Editing a nanobody against a flagellar assembly regulator

The target is the Class II flagellar assembly regulator from Rhizobiaceae: MQGSVMQETGSAPERTGMDIVNELIVALVTASNDVETLERQDARRLIEAAIRQIGDLQAQQGVGDDGAATALERVASDLERLTPDALQRELRHGADILRRLQPTIDPEPVLPAHQPDGGDGGNY

The starting binder is a nanobody, numbered sequentially along its chain: EVQLVESGGGLVQAGGSLRLSCAASGFRLVYVSVYWYRQAPGKEREWVAAIDLLGTTQYADSVKGRFTISRDNSKNTVYLQMNSLKPEDTAVYYCNVYIFPGGGPGDQYWGQGTQVTVSS

Computed backbone of the complex, before any changes:
């Protein structure tokens, strides 16, 4: 039944699993560019979200953990002690892991940038 | 603790303008997409506008050309500029975010809402 609360409240953009992962990647990169003002609780939330999304993507793909989530779990547990430079590297590392785990967009040879809600952002 | 507080509502005559604010504390809005919704008496809550982390905006058809969503990251605040108001815009307006990982009920936050009343 497609009568969900969000559909009842109008034509809100749908939040797919791919959109959530893309938003998290952008958030991790954004935070990494501003580590001097980034609060540690926000950094923790971002790293923990990355760990969860990595696990979800690995489960969807039927692959085992290759150590990526475990490495980030250590970051989360030691986060208060990281220097800003180390925090920057770990936030970027989380973003890179998520990029590698995203389902490959089946590449039509599509050259120009498509709008984010265009065809190359389809069901992945 | 994460809180969202809407303000800027009030009584305005048709054709008038209001600017709503959604101020966040306990989390930086720069990391999330922000949504505006409204709920008129006796109706279901409906989506109005959204702005994503990159600044891309989207609007419900009923408000396109009249409403503009914007973001001021230095103030941790999102705005909804409402022009050419109509009586049909009368509603309580809410801002909404999903704090990571998103999608679940525990990851969603709403403000208390601000009343907009448009008299004809």
């Amino acid at each position: 039944m497609q009568g969900s609360v969000m559909q009842e409240t109008g034509s809100a953009p749908e939040r797919t699993g791919m959109d959530i992962v893309n938003e998290l990647i952008v958030a991790l990169v954004t935070a990494s560019n501003d580590v001097e003002t980034l609060e540690r609780q926000d950094a923790r939330r971002l790293i923990e979200a990355a760990i969860r999304q990595i696990g979800d993507l690995q489960a969807q793909q039927g692959v085992g953990d290759d150590g990526a989530a475990t490495a980030l779990e250590r970051v989360a547990s030691d986060l208060e002690r990281l220097t800003p430079d180390a925090l920057q590297r770990e936030l970027r590392h989380g973003a890179d892991i998520l990029r590698r785990l995203q389902p490959t967009i089946d590449p039509e040879p599509v050259l120009p940038a498509h709008q984010p809600d265009g065809g190359d952002g389809g069901n992945y | 603790e994460v809180q969202l507080v809407e303000s800027g509502g009030g009584l305005v005559q048709a054709g008038g303008s209001l600017r709503l604010s959604c101020a966040a504390s306990g989390f930086r809005l720069v990391y999330v997409s922000v949504y505006w919704y409204r709920q008129a008496p006796g109706k279901e809550r409906e989506w109005v506008a959204a702005i994503d982390l990159l600044g891309t905006t989207q609007y419900a058809d009923s408000v396109k050309g009249r409403f503009t969503i914007s973001r001021d990251n230095s103030k941790n605040t999102v705005y909804l500029q409402m022009n050419s108001l109509k009586p049909e815009d009368t509603a309580v307006y809410y801002c909404n975010v999903y704090i990571f990982p998103g999608g679940g009920p525990g990851d969603q936050y709403w403000g208390q809402g601000t009343q907009v009343t448009v008299s004809s």

All structures and binding outcomes here are predictions from modelled complexes, not measurements.

1. Problem: May I ask whether G102L is bad news for binding? Solution: No, it is predicted to be neither good nor bad. In the binder's CDR3 loop, G102 only grazes target I20. Leucine rests against target A49 and R52, and binder P101 picks up target I20. The added contacts bring no clear benefit, so the starting design remains the current lead.

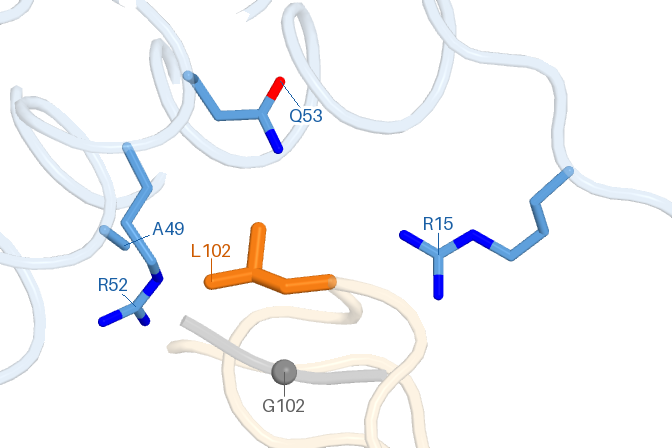
G102L, with the old residue in gray, the new one in orange, and target R15, A49, R52 and Q53 in blue. Only one of the repeated predictions is pictured each time, with dashes for its possible hydrogen bonds; a bond that most other predictions lack is treated as absent in the text.

2. Problem: What would you expect S33G to do to the strength of binding? Solution: Probably weaken it. Binder S33, in CDR1, hydrogen-bonds to target E23. The mutant has no reliably modelled pose, but glycine lacks a hydroxyl to offer the glutamate, which is a likely reason for the decline.

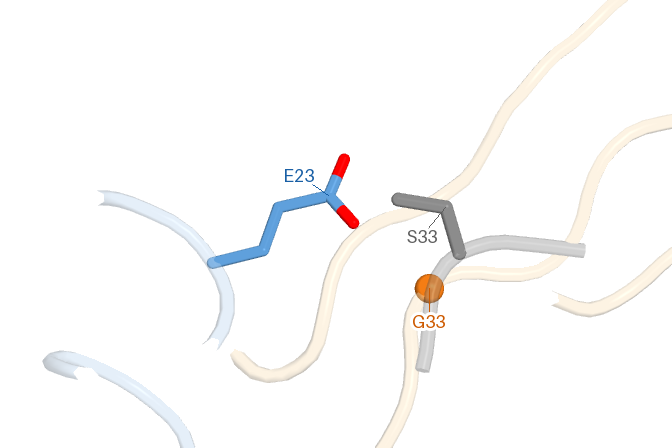
S33G beside target E23.

3. Problem: Is V30W expected to enhance or reduce affinity? Solution: It is expected to reduce it. Binder V30, in CDR1, makes only glancing contact with target T30. Tryptophan may be too bulky and rigid here, though the mutant cannot be placed on the target with enough certainty to tell.

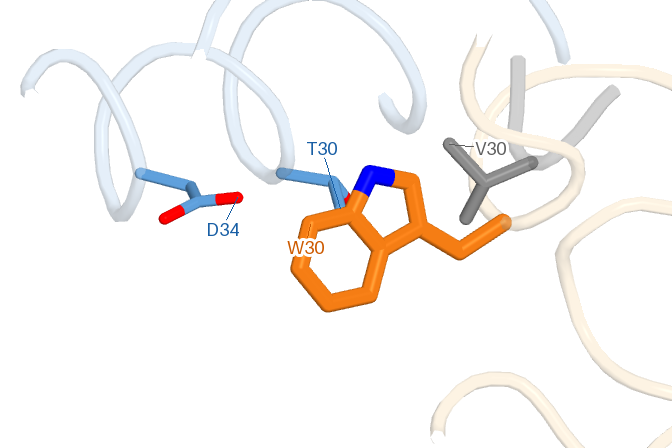
V30W with target T30 and D34.

4. Problem: Does V30R hurt binding? Solution: No, it is predicted to help. Where valine only brushes target T30, arginine lies against it and forms a salt bridge with target D34. The pose shifts, and binder Y31 also gains a hydrogen bond to D34. A flexible, positive side chain seems to suit this acidic spot in a way that tryptophan does not. This mutant becomes the current lead.

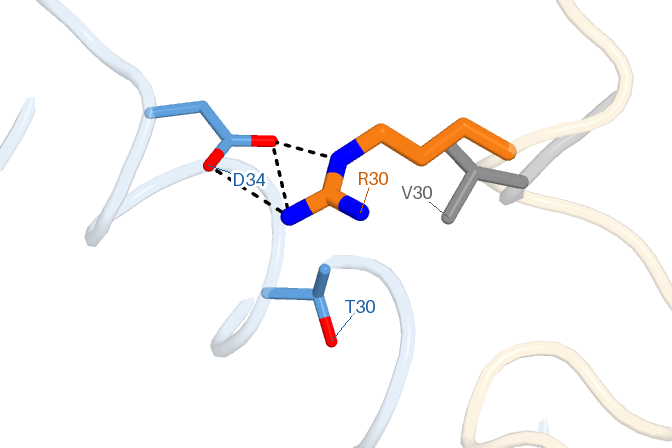
V30R with target T30 and D34.

5. Problem: Would F100Y be bad news for binding? Solution: No, the prediction is about the same as for the current lead. Binder F100, in CDR3, sits against target R45 and A49. In a shifted pose, tyrosine meets target L24, L46 and A49. Either aromatic ring appears able to cover this largely nonpolar patch, and the edit is not kept.

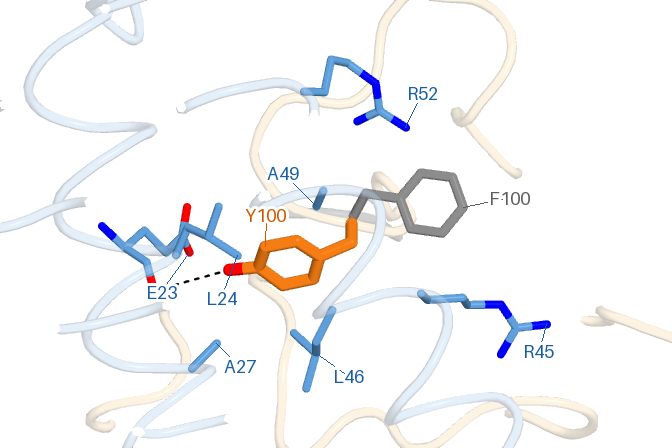
F100Y among target residues including L24, R45, L46 and A49.

6. Problem: What, if anything, would you expect F100Y/G102L/Q108N to do to binding? Solution: Probably strengthen it. With these CDR3 edits the binder repositions. Y100 keeps the contact with target A49, trades packing against target R45 for a backbone hydrogen bond, and both touches and hydrogen-bonds to target Q53. L102 lies along target R44 and R45, whereas glycine only skims target I20 and Q53. Position 108 stays marginal, moving from target V5 to R15. Binder Y98 also gains target I20, and the backbone of binder G103 bonds to target E48 and R52. F100Y and G102L each made little difference earlier, and Q108N is untested alone, so no single edit can take the credit. All three join V30R in the current lead.

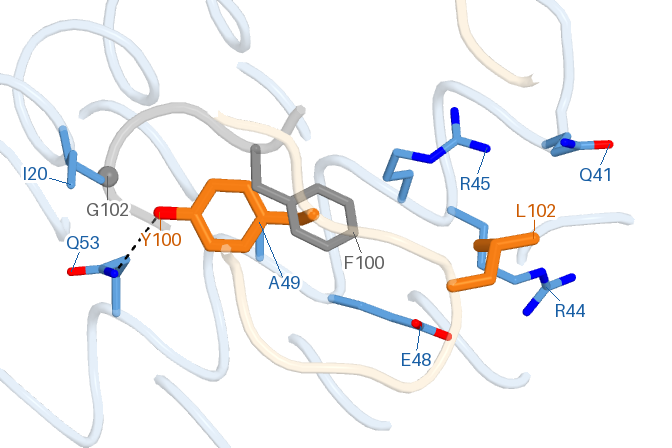
F100Y/G102L near target R44, R45, A49 and Q53, with the old binder laid onto the new pose.

7. Problem: Is G106L expected to be affinity-enhancing or affinity-reducing? Solution: It is expected to be neither. Binder G106, in CDR3, has no consistent target contact, and leucine only just reaches target I20. As the pose adjusts, binder Y100 gains packing with target R52, but backbone hydrogen bonds from binder G26 to target R45 and binder G103 to target R52 disappear. Gains and losses may cancel, and the current lead stands.

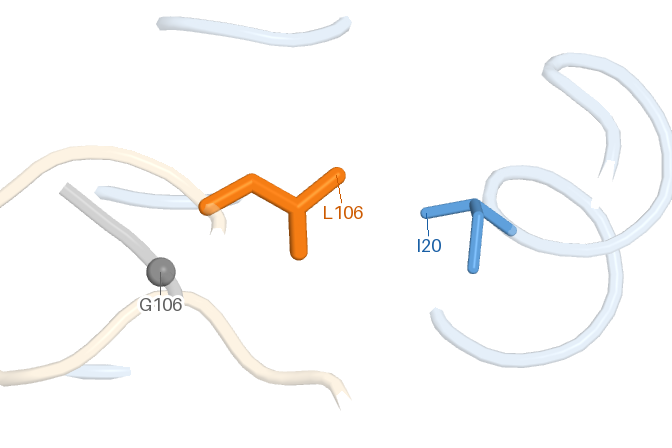
G106L beside target I20.

8. Problem: Does Y31D hurt binding? Solution: Yes, it is predicted to hurt badly. Binder Y31, in CDR1, nestles among target T30, A31, L38 and L46 and hydrogen-bonds to target D34. No dependable pose emerges for the mutant. Aspartate is presumably too short and polar for this patch, and its charge may repel D34.

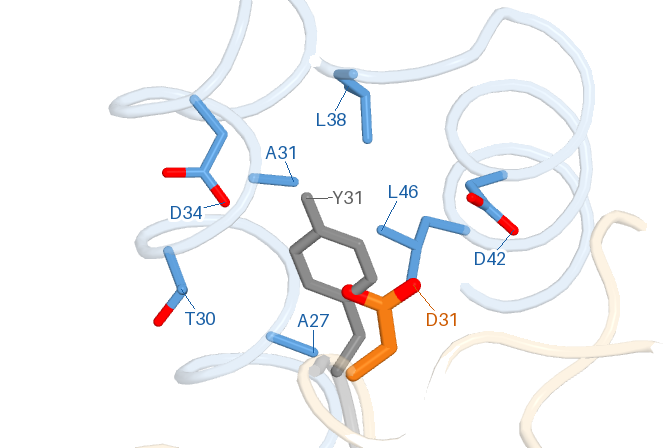
Y31D laid onto the earlier design's pose, near target T30, A31, D34, L38 and L46.

9. Problem: Could you tell me whether R28F/Q58G/I99G is bad news for binding? Solution: Yes, it is predicted to be very bad news. In CDR1, phenylalanine lies against target D42 as arginine does, but without a complementary charge. In CDR2, Q58G removes a faint contact with target P13, while in CDR3, I99G swaps a faint contact with target R45 for one with R15. The binder moves, bringing its Y31 against target A27 and its Y100 against target I20. It loses the hydrogen bonds from N96 to target R15 and from the Y100 backbone to target R45, along with L102's packing against target R44. The glycines may loosen the binder, but the effects of the three edits cannot be separated.

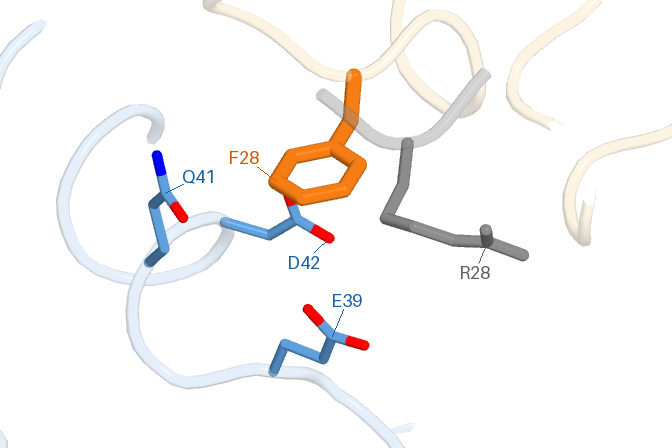
R28F with target E39, Q41 and D42.

10. Problem: What would you expect N96D to do to binding strength? Solution: Probably nothing. At the base of the binder's CDR3, a hydrogen bond from N96 to target R15 becomes a salt bridge. The cost of drawing a charged group out of water may offset the added attraction. The current lead keeps asparagine.

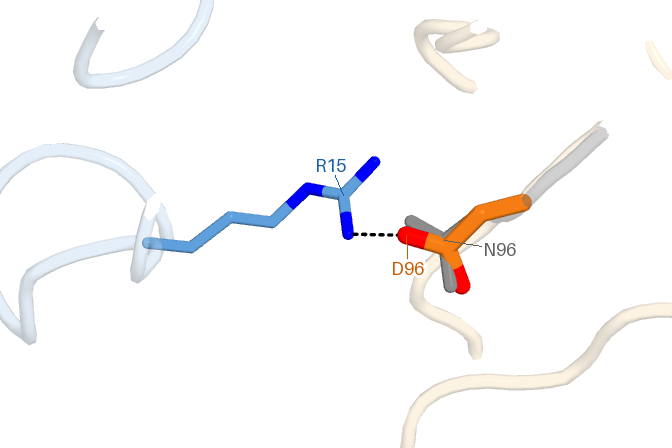
N96D beside target R15, with the old binder laid onto the new pose.

11. Problem: Should S33V be expected to raise or lower affinity? Solution: It is expected to lower it. Binder S33 hydrogen-bonds to target E23 through both side chain and backbone. Valine merely rests against E23, with its backbone bonding to target R15. The pose changes, costing binder G26 its bond to target R45 and binder L54 its contact with target V26. As with glycine, the missing hydroxyl is a plausible cause.

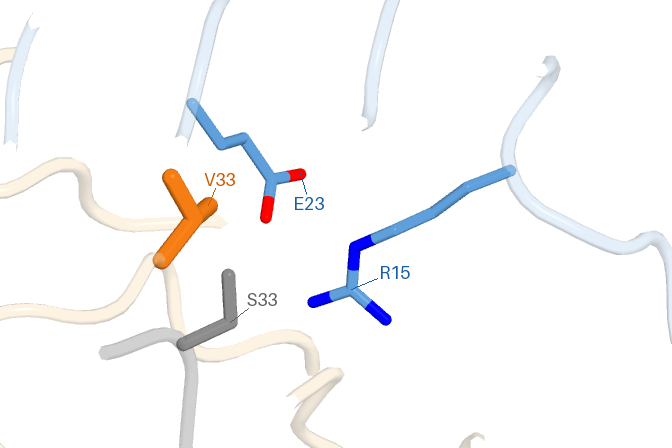
S33V with target R15 and E23.

12. Problem: Does Y35R hurt binding? Solution: No, predicted binding is essentially unchanged. Binder Y35, in CDR1, leans on target P13 and R15. Arginine keeps the R15 contact and hydrogen-bonds to the P13 backbone, but it also brings two positive charges close together, which may cancel the gain. The edit is not carried forward.

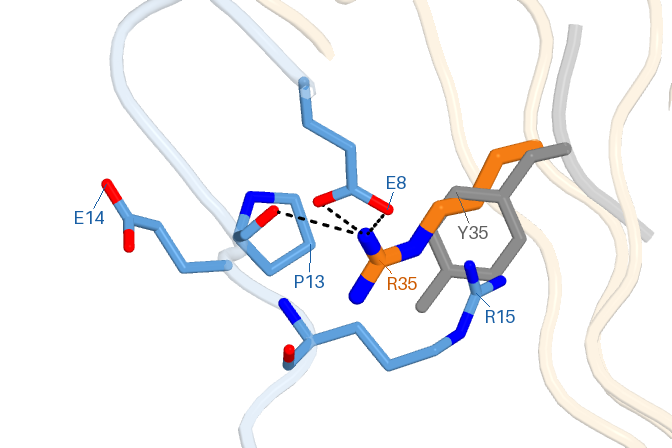
Y35R with target E8, P13, E14 and R15.

13. Problem: May I ask if V32Y/S33P/G103D is bad news for binding? Solution: Yes, that is the prediction. In CDR1, V32Y exchanges a light touch on target E23 for one on target R45, and S33P replaces the hydrogen bonds to E23 with simple packing. In CDR3, G103D gives up backbone bonds to target E48 and R52, leaving only slight contact with R52. Binder Y35 gains a hydrogen bond to E23, but binder Y100 loses its hold on target Q53. Lost hydrogen bonds in either loop could explain the result.

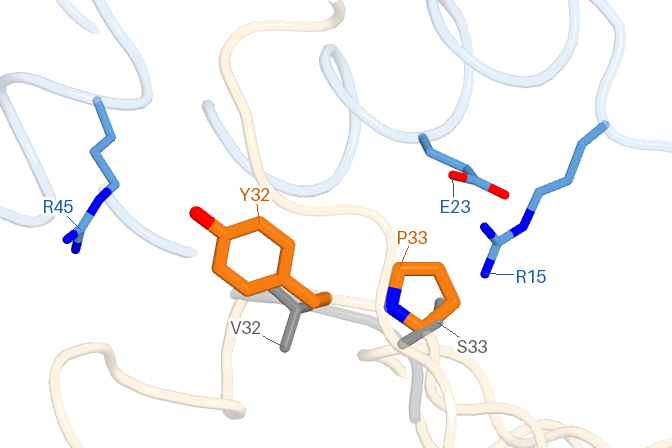
V32Y/S33P with target R15, E23 and R45.

14. Problem: What effect would you expect Y100D to have on binding? Solution: It probably weakens it greatly. Aspartate retains the contact with target A49 but loses tyrosine's hydrogen bonds to target R45 and Q53 and its packing against Q53. In the altered pose, binder Y98 leaves target I20, and binder L102 leaves target R44 and R45. Since phenylalanine and tyrosine both serve here, an aromatic ring likely helps seat CDR3.

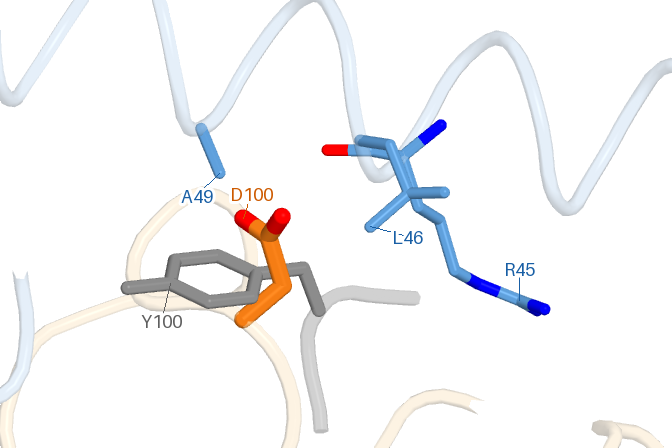
Y100D near target R45, L46 and A49, with the old binder laid onto the new pose.

15. Problem: Is L53I expected to enhance or reduce affinity? Solution: It is expected to enhance it. Binder L53, in CDR2, covers target V26 and A27. Isoleucine keeps both and adds target T30, while a shift in pose brings binder Y100 against target L24. Branching closer to the backbone may fit this helix face more snugly. This mutant becomes the current lead.

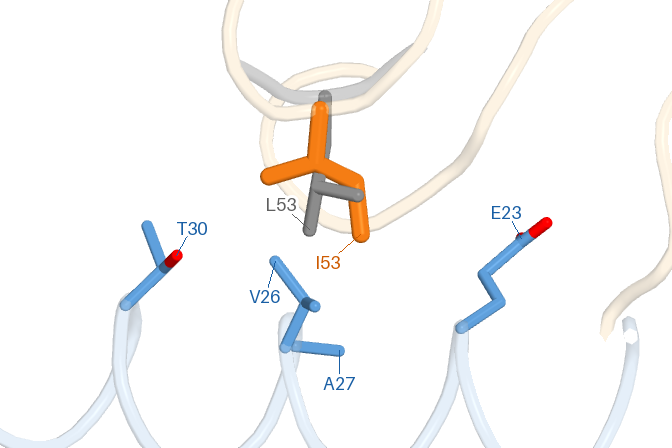
L53I near target E23, V26, A27 and T30, with the old binder laid onto the new pose.

16. Problem: Does S33P on its own hurt binding? Solution: Yes, it is predicted to hurt. In the current lead, S33 bonds to target R15 and E23 through its backbone and to E23 through its side chain. Proline only sits against E23, and the pose moves. It has neither a backbone NH nor a hydroxyl, and the results with glycine and valine suggest that the hydroxyl matters in itself.

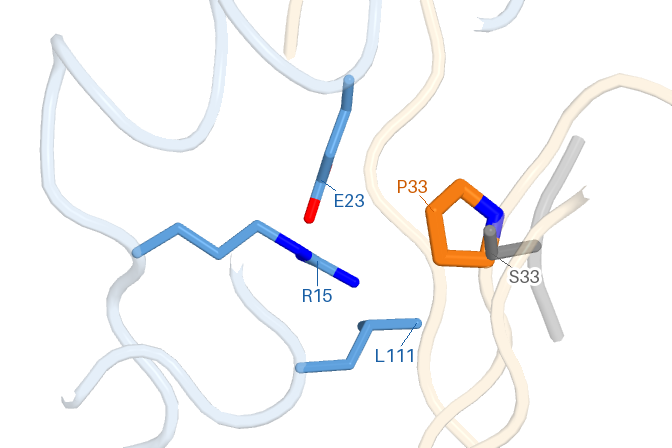
S33P with target R15, E23 and L111.

The best design overall carries V30R/L53I/F100Y/G102L/Q108N and is predicted to bind far better than the start, with a confidently modelled interface. Its sequence is: EVQLVESGGGLVQAGGSLRLSCAASGFRLRYVSVYWYRQAPGKEREWVAAIDILGTTQYADSVKGRFTISRDNSKNTVYLQMNSLKPEDTAVYYCNVYIYPLGGPGDNYWGQGTQVTVSS

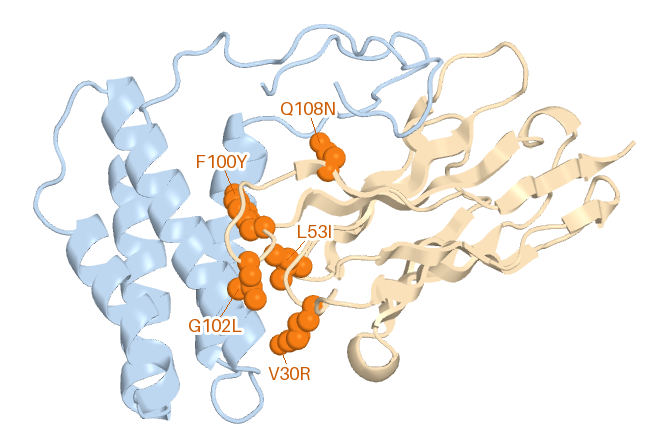
The final complex, with the target in pale blue, the binder in pale orange and the side chains that differ from the start as orange spheres.

Against this target, the predictions favor a CDR1 that pairs with acidic residues. That means arginine at binder position 30 for target D34, tyrosine at 31 to bond to D34 and cover target T30, A31 and L38, and serine at 33 for target E23. In CDR2 they favor branched, nonpolar side chains against target V26 and A27, with isoleucine ahead of leucine at binder position 53.

In CDR3 they favor an aromatic ring at 100, near target A49. The best combination has binder Y100 bonding to target Q53, L102 lying along target R44 and R45, and N108 at the margin, while the backbone of binder G103 bonds to target E48 and R52.

The predictions argue most strongly against aspartate in place of the binder's aromatics at 31 and 100, and against R28F/Q58G/I99G as a set. They also disfavor tryptophan at 30 and glycine, valine or proline at 33. New charges near target R15 and a leucine at binder position 106 offer no clear predicted gain.